Student: The target is the Lysidine-tRNA(Ile) synthetase C-terminal domain-containing protein from Oscillospiraceae.

Target sequence: MNLDGETAPEGTPWRCRCQTTTCPAEGEPGVLYLSREAVEGELMLRPRQTGDEIALPRRGGTKTVKKLFIDEKVPRRDRERVPVLADGAGVLAVAGFGADQSRLAQPGQPAYALIFWKKE

Starting minibinder: SRRGYAVELYRANRTAWLVQVRKRGGDELPRRALGIAEAVMREVVAANRPGEPVPKAMLILERDSSGDWVLTVYLFFADREQARRVARALQQ

Folding the sequences together gives this model.
Amino acid sequence: MNLDGETAPEGTPWRCRCQTTTCPAEGEPGVLYLSREAVEGELMLRPRQTGDEIALPRRGGTKTVKKLFIDEKVPRRDRERVPVLADGAGVLAVAGFGADQSRLAQPGQPAYALIFWKKE
Amino acid sequence: SRRGYAVELYRANRTAWLVQVRKRGGDELPRRALGIAEAVMREVVAANRPGEPVPKAMLILERDSSGDWVLTVYLFFADREQARRVARALQQ
């Protein structure tokens, strides 16, 4: 994926923008700030894979991305089209749902600003 | 739009809406970028109802695959109707 650019995952209605930055004191709705120091290897934007897990903030711990889609009633036809951001250590974010709590930047830390949006 | 903006409204997540304002230009665009962003923000303020927040803009200036300059202004809103109104105003 482009670390300072837009990525259009093929065959999906989703788009993603990643921008190298410093995590601000106050964020914006819809912008995820990921710790660059927490990234392990290369960032990839891909469909979910068996065993993918995420611990969203304020969600009571780790769940599989499959369970997340079931719990959030994502239509079965759409599940393979939702982008998952991953690295060598696992999942960092799921489009439309947010980032893993362990991957979030703190104010002042080196960050990737990550934005997902869905074409209509 | 009258100012050459391409304006699009998207859903970013469950609670956020994105208005993208794009302007393409030649080699003069980097020099004009801040002025264009300021003009966009004046339109946002003019379109706001009393008490509506002014979003923080994210500004990206980059070359596209054709070598043209493109300025993108990302505006995030928690309220769909504010976002729609702002998008319409920028479309003119």

All structures here are computed models, so every binding outcome is a prediction rather than a measurement.

On the binder's strands, R11 pairs backbones with target K118, Q20 touches target W117, and F76 covers target E28 through V31 and I115. Do R11P, Q20L and F76W give the target a stronger partner?

Tutor: No, a far weaker one is predicted. L20 and W76 keep those contacts, but P11 loses the backbone hydrogen bond, and binder Y74 leaves target E6 and W117. Proline may distort the strand, or tryptophan may crowd the interface, but neither is isolated.

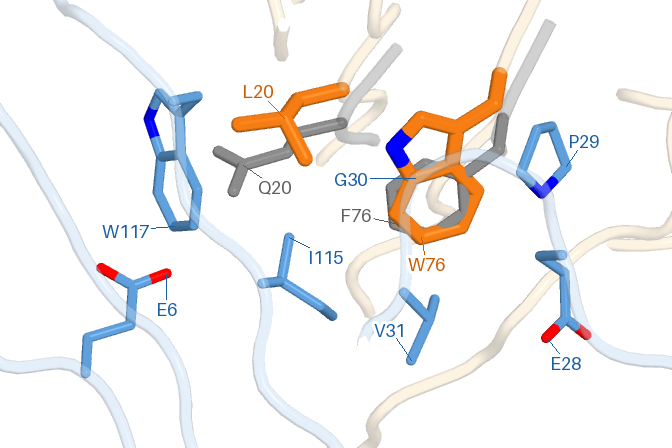
F76W and Q20L, with old side chains gray, new ones orange, and target residues including P29, I115 and W117 blue. The close-ups each come from a single predicted structure, whose polar contacts are dashed; only those that persist from model to model count as bonds in the text.

Student: Binder Y10, on the first strand, lies against target W117 and K119. Could Y10D cost some grip?

Tutor: No, the predicted grip tightens, and this mutant becomes the reference. D10 touches target W117 and K118 and hydrogen-bonds to the backbone of target E120, while binder E8 gains a salt bridge to target K119. These polar links may explain the gain.

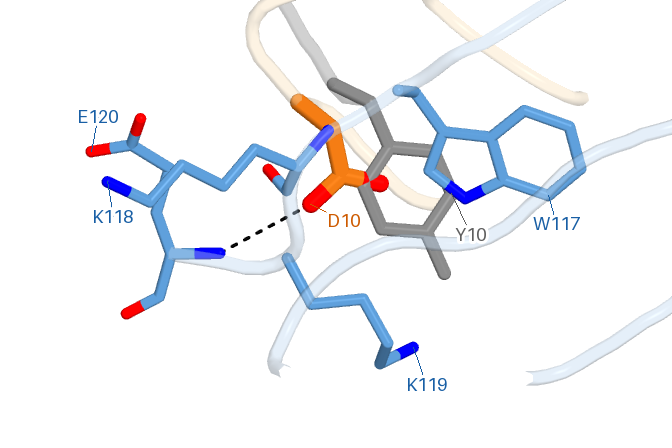
Y10D beside target W117, K118, K119 and E120.

Student: Binder R11 pairs with target K118, loop residue R14 engages target E72 and F97, and third-strand M58 touches target I115. Is a mutant with R11P, R14D and M58G a gain-of-binding variant?

Tutor: No, it loses a great deal of predicted binding. P11 keeps a backbone bond this time, but D14 puts negative charge near target E72, and G58 loses target I115. Repulsion, lost packing and residues poorly suited to strands could all contribute.

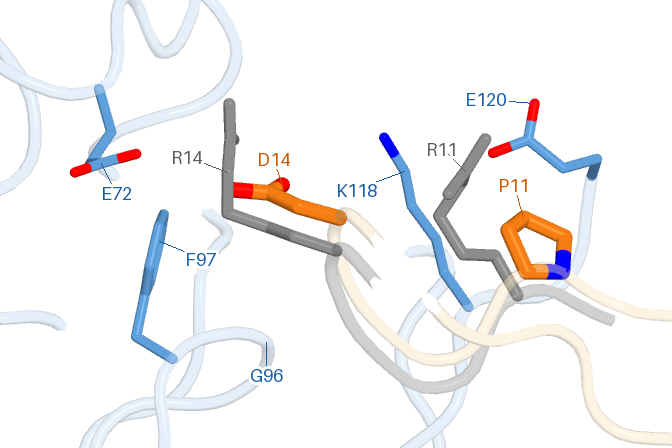
R11P and R14D with target E72, F97, K118 and E120.

Student: Binder A6, on the first strand, and V45, in the helix, have no lasting target contact, while D10 meets target W117, K118 and E120. Would A6R, D10Y and V45L compromise the hold?

Tutor: Unlikely; the modelled hold tightens, making this the reference. Y10 again meets target W117 and K119, and binder R14, A16 and K56 gain contacts with target E72, P29 and E26, respectively. Since position 10 simply reverts, A6R, V45L or both probably help. Neither steadily touches the target, so the contacts leave the mechanism unclear.

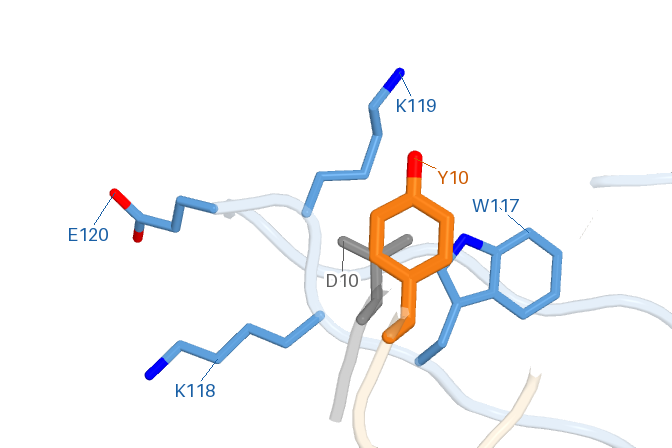
D10Y beside target W117 through E120.

Student: Binder R14 forms a salt bridge and a backbone hydrogen bond with target E72 and rests on target F97. Could you check whether R14A makes a stronger partner than the reference?

Tutor: The prediction is an equivalent one. A14 gives up those contacts and only grazes target G96, suggesting that they add little net benefit.

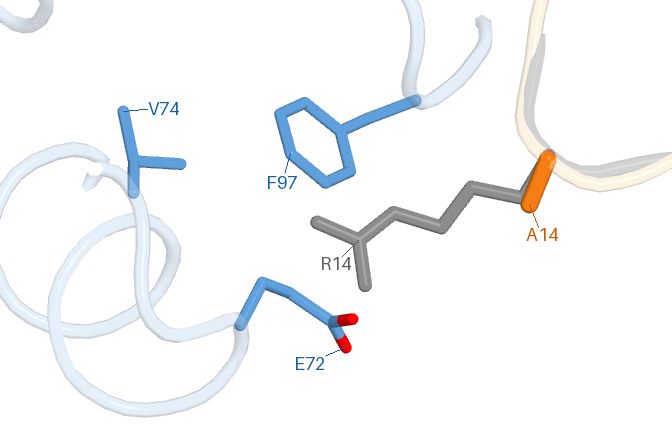
R14A near target E72, V74 and F97.

Student: Binder A12, on the first strand, just brushes target W14, G30, G96 and F116. Could A12M loosen the grip?

Tutor: No, the computed grip tightens, and M12 joins the reference. It settles against target G30, where its longer, flexible, nonpolar side chain probably fills space that alanine leaves empty.

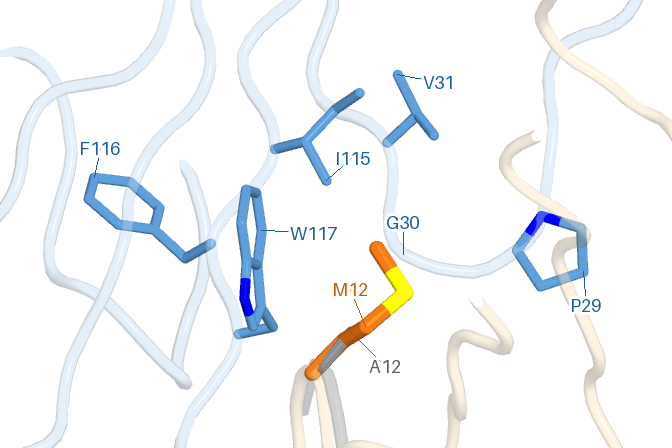
A12M among target P29, G30, V31, I115, F116 and W117.

Student: Binder A78 sits in a loop against target P29. Should A78V count as a gain of binding?

Tutor: No, predicted binding is neutral. V78 still meets target P29, binder F76 reaches it too, and binder R80 touches target E120. The extra contacts apparently bring no advantage, so A78 stays.

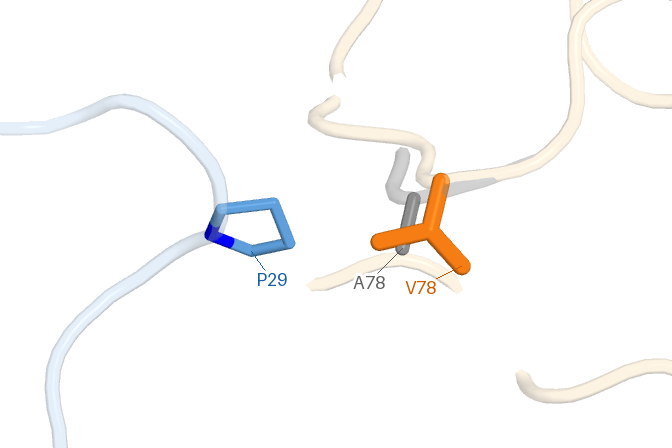
A78V beside target P29.

Student: Binder R22, on the second strand, forms a salt bridge with target E6. Would R22V compromise the hold?

Tutor: Unlikely; the hold is expected to stay the same. The bridge disappears, as does binder Y74's hydrogen bond to target E6. However, binder E62 no longer sits near that same acidic residue, so reduced repulsion may compensate.

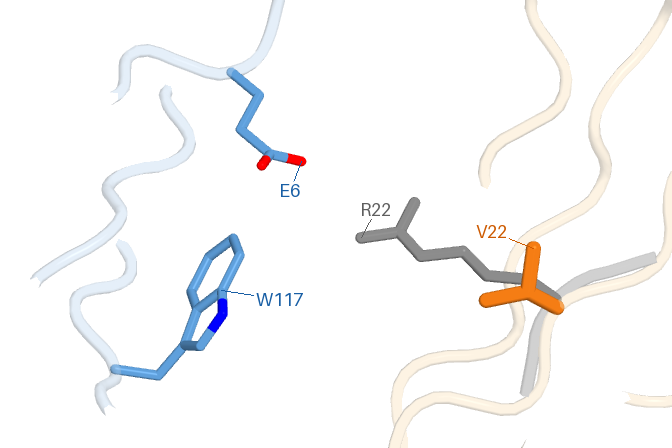
R22V with target E6 and W117.

Student: Does R22K, which keeps the positive charge of that bridging arginine, give the target a stronger partner?

Tutor: No, an equivalent one in the model. K22 makes no lasting target contact, and binder Y74 and E62 change as they do with valine. The bridge seems dispensable.

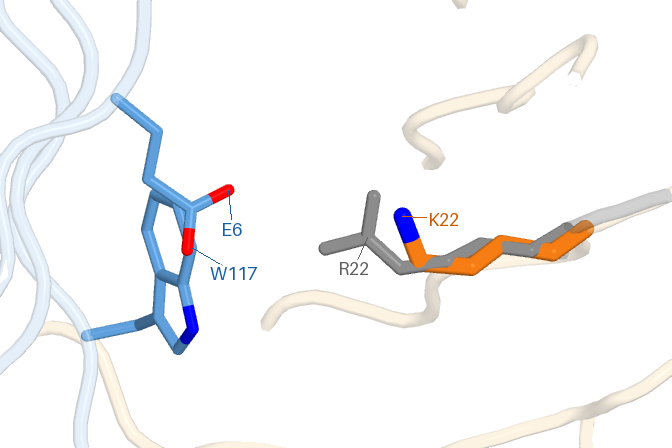
R22K with target E6 and W117.

Student: Binder R11 pairs with target K118, second-strand L18 touches target W117, and fourth-strand F76 covers target E28, V31 and I115. Could R11E, L18V and F76I cost some grip?

Tutor: Yes, the predicted grip loosens sharply. The binder cannot be placed reliably, so its new contacts are unknown. Smaller side chains at 18 and 76 may undermine the nonpolar packing, though this mutant cannot separate the edits.

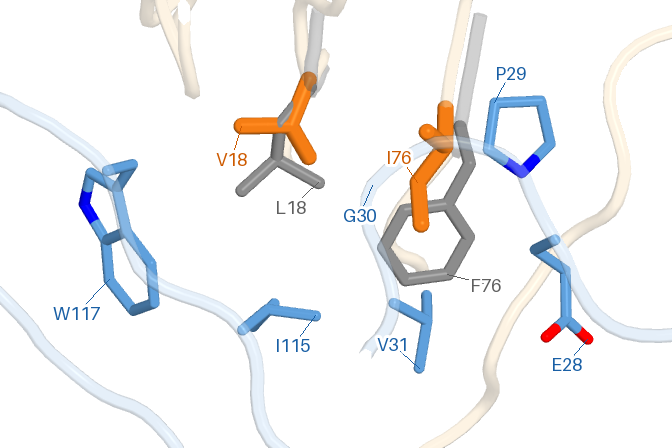
F76I and L18V with target E28, V31, I115 and W117.

Student: On the binder's strands, N13 touches target G96, F76 covers that same patch, and F77 skims target P29. Do N13Q, F76V and F77Y make a gain-of-binding mutant?

Tutor: No, it loses predicted binding. Q13 and Y77 keep similar contacts, but V76 trades target I115 for P29. Binder Q20 also leaves target W117, and binder R14 loses some contact with target E72. Removing the aromatic ring at 76 is a plausible cause, although the other edits may contribute.

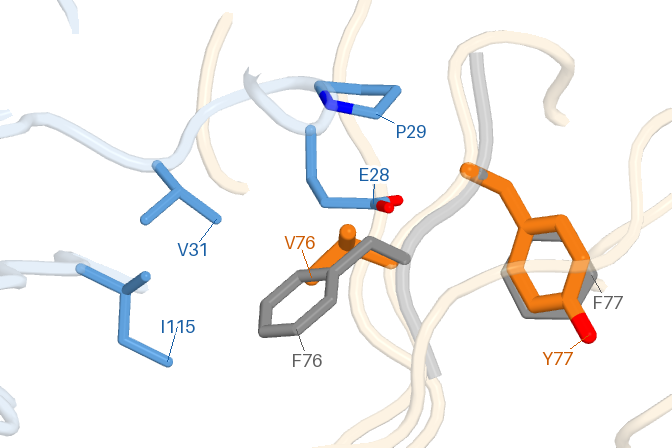
F76V and F77Y near target E28, P29, V31 and I115.

Student: Would R14N, replacing the binder's loop arginine at target E72 and F97, weaken the hold?

Tutor: Unlikely; the computed hold stays about the same. N14 has no stable target contact, which, as with alanine, suggests that this side chain is optional.

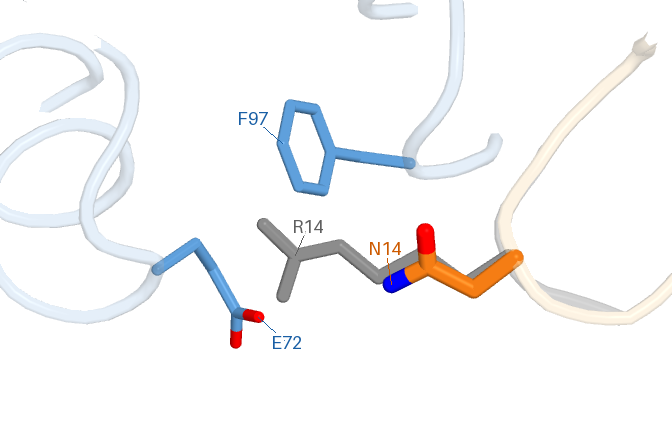
R14N near target E72 and F97.

Student: Binder Y10 lies along target W117, K118 and K119. Can you check whether Y10F makes a stronger partner?

Tutor: It makes a comparable one, by prediction. F10 still meets target W117 and K119, so tyrosine's hydroxyl appears unnecessary.

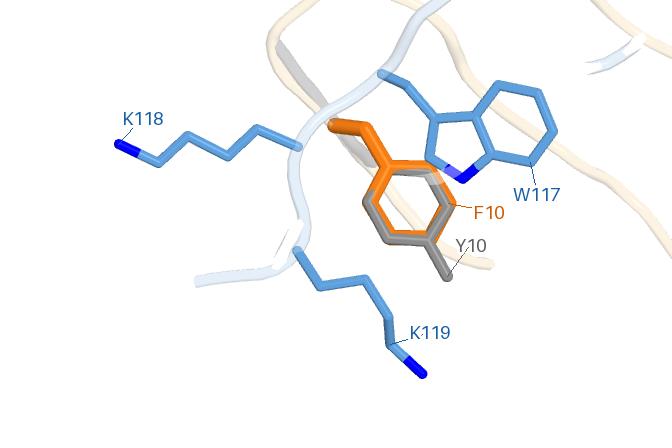
Y10F beside target W117, K118 and K119.

Student: Binder I60, on the third strand, leans on target R17 and Q19. Could I60T sacrifice some grip?

Tutor: No, the modelled grip stays as before. T60 keeps target R17 and loses Q19. These polar neighbours probably make a small polar side chain acceptable, and threonine retains the branched shape that suits strands.

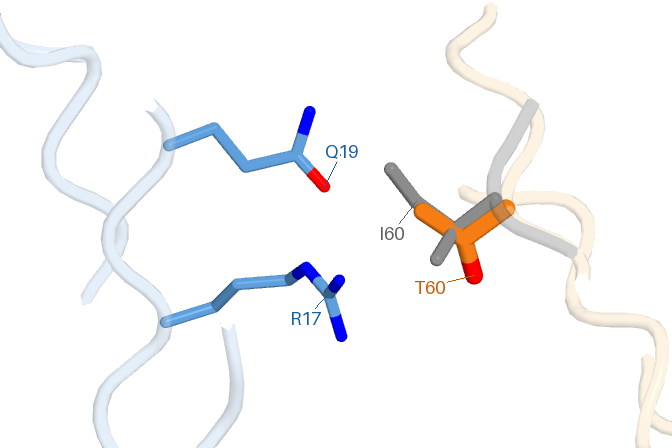
I60T beside target R17 and Q19.

Student: Binder R11 has that backbone bond to target K118. Should R11E alone be considered a gain of binding?

Tutor: No, it is predicted to be neutral. E11 keeps the bond despite the reversed charge, presumably because only backbone atoms form it. This points toward L18V, F76I or the combination as the cause of the earlier triple mutant's loss.

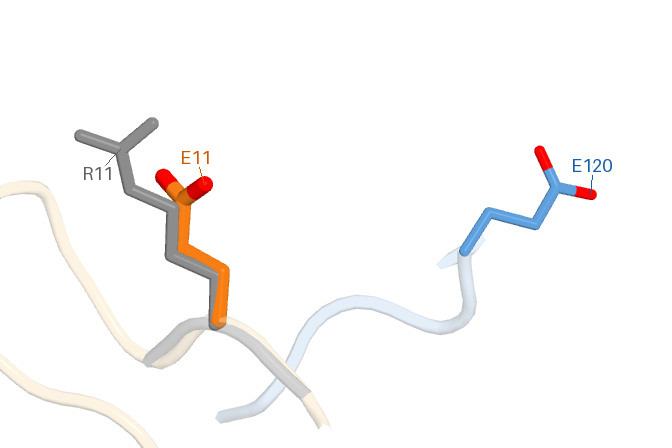
R11E near target E120.

Student: Would R14K, another replacement for the binder arginine contacting target E72 and F97, compromise the hold?

Tutor: Probably not; the predicted hold is about unchanged. K14 retains only the salt bridge to target E72. Alanine and asparagine do as well without it, so it likely contributes little.

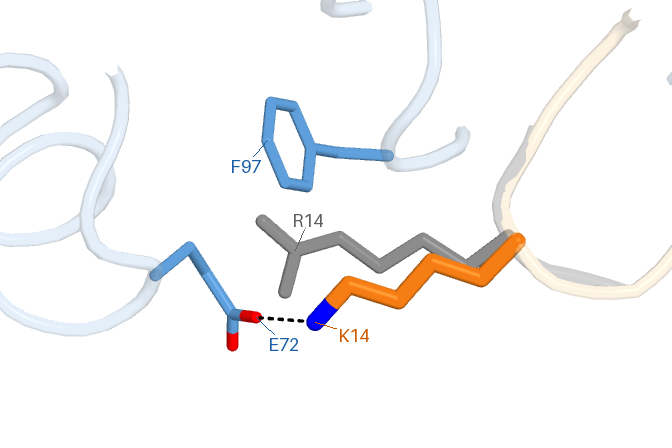
R14K near target E72 and F97.

Student: Which design comes out best overall?

Tutor: The reference carrying A6R, A12M and V45L, with Y10 restored. It is predicted to bind far better than the start, and its interface is modelled with confidence.

Final sequence: SRRGYRVELYRMNRTAWLVQVRKRGGDELPRRALGIAEAVMREVLAANRPGEPVPKAMLILERDSSGDWVLTVYLFFADREQARRVARALQQ

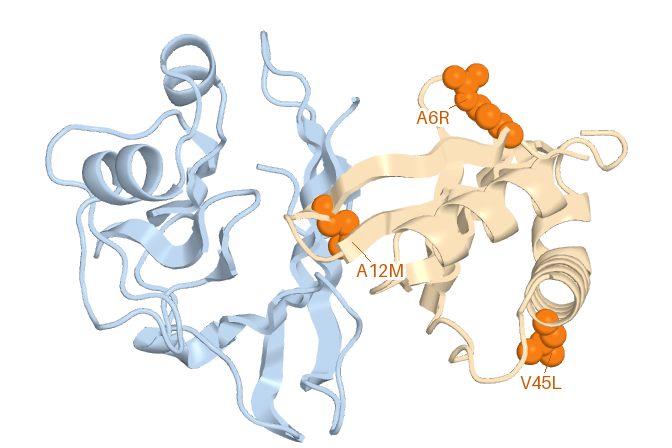
The final complex, with the target pale blue, the binder pale orange, and side chains that differ from the start as orange spheres.

Student: What does this target want from a binder?

Tutor: The predictions favor a sheet that pairs its backbone with target K118 and lays nonpolar side chains over target I115, W117 and the E28 to V31 loop. Binder position 11 supplies the pairing with either arginine or glutamate. Methionine at binder position 12 is the clearest single improvement retained. Binder L18, M58, Y74 and F76 look worth keeping for their packing, though none is edited alone. So do R6 and L45, which appear as a pair to help indirectly.

Binder position 10 accepts tyrosine or phenylalanine, and aspartate improves on tyrosine in the starting design. Binder positions 14, 22, 60 and 78 tolerate the single edits tried, so an attractive contact does not necessarily improve predicted binding.

The predictions disfavor mutants with proline at binder position 11, aspartate at 14 alongside glycine at 58, or a replacement for F76, with or without a smaller residue at 18. Each of those warnings comes from combined edits.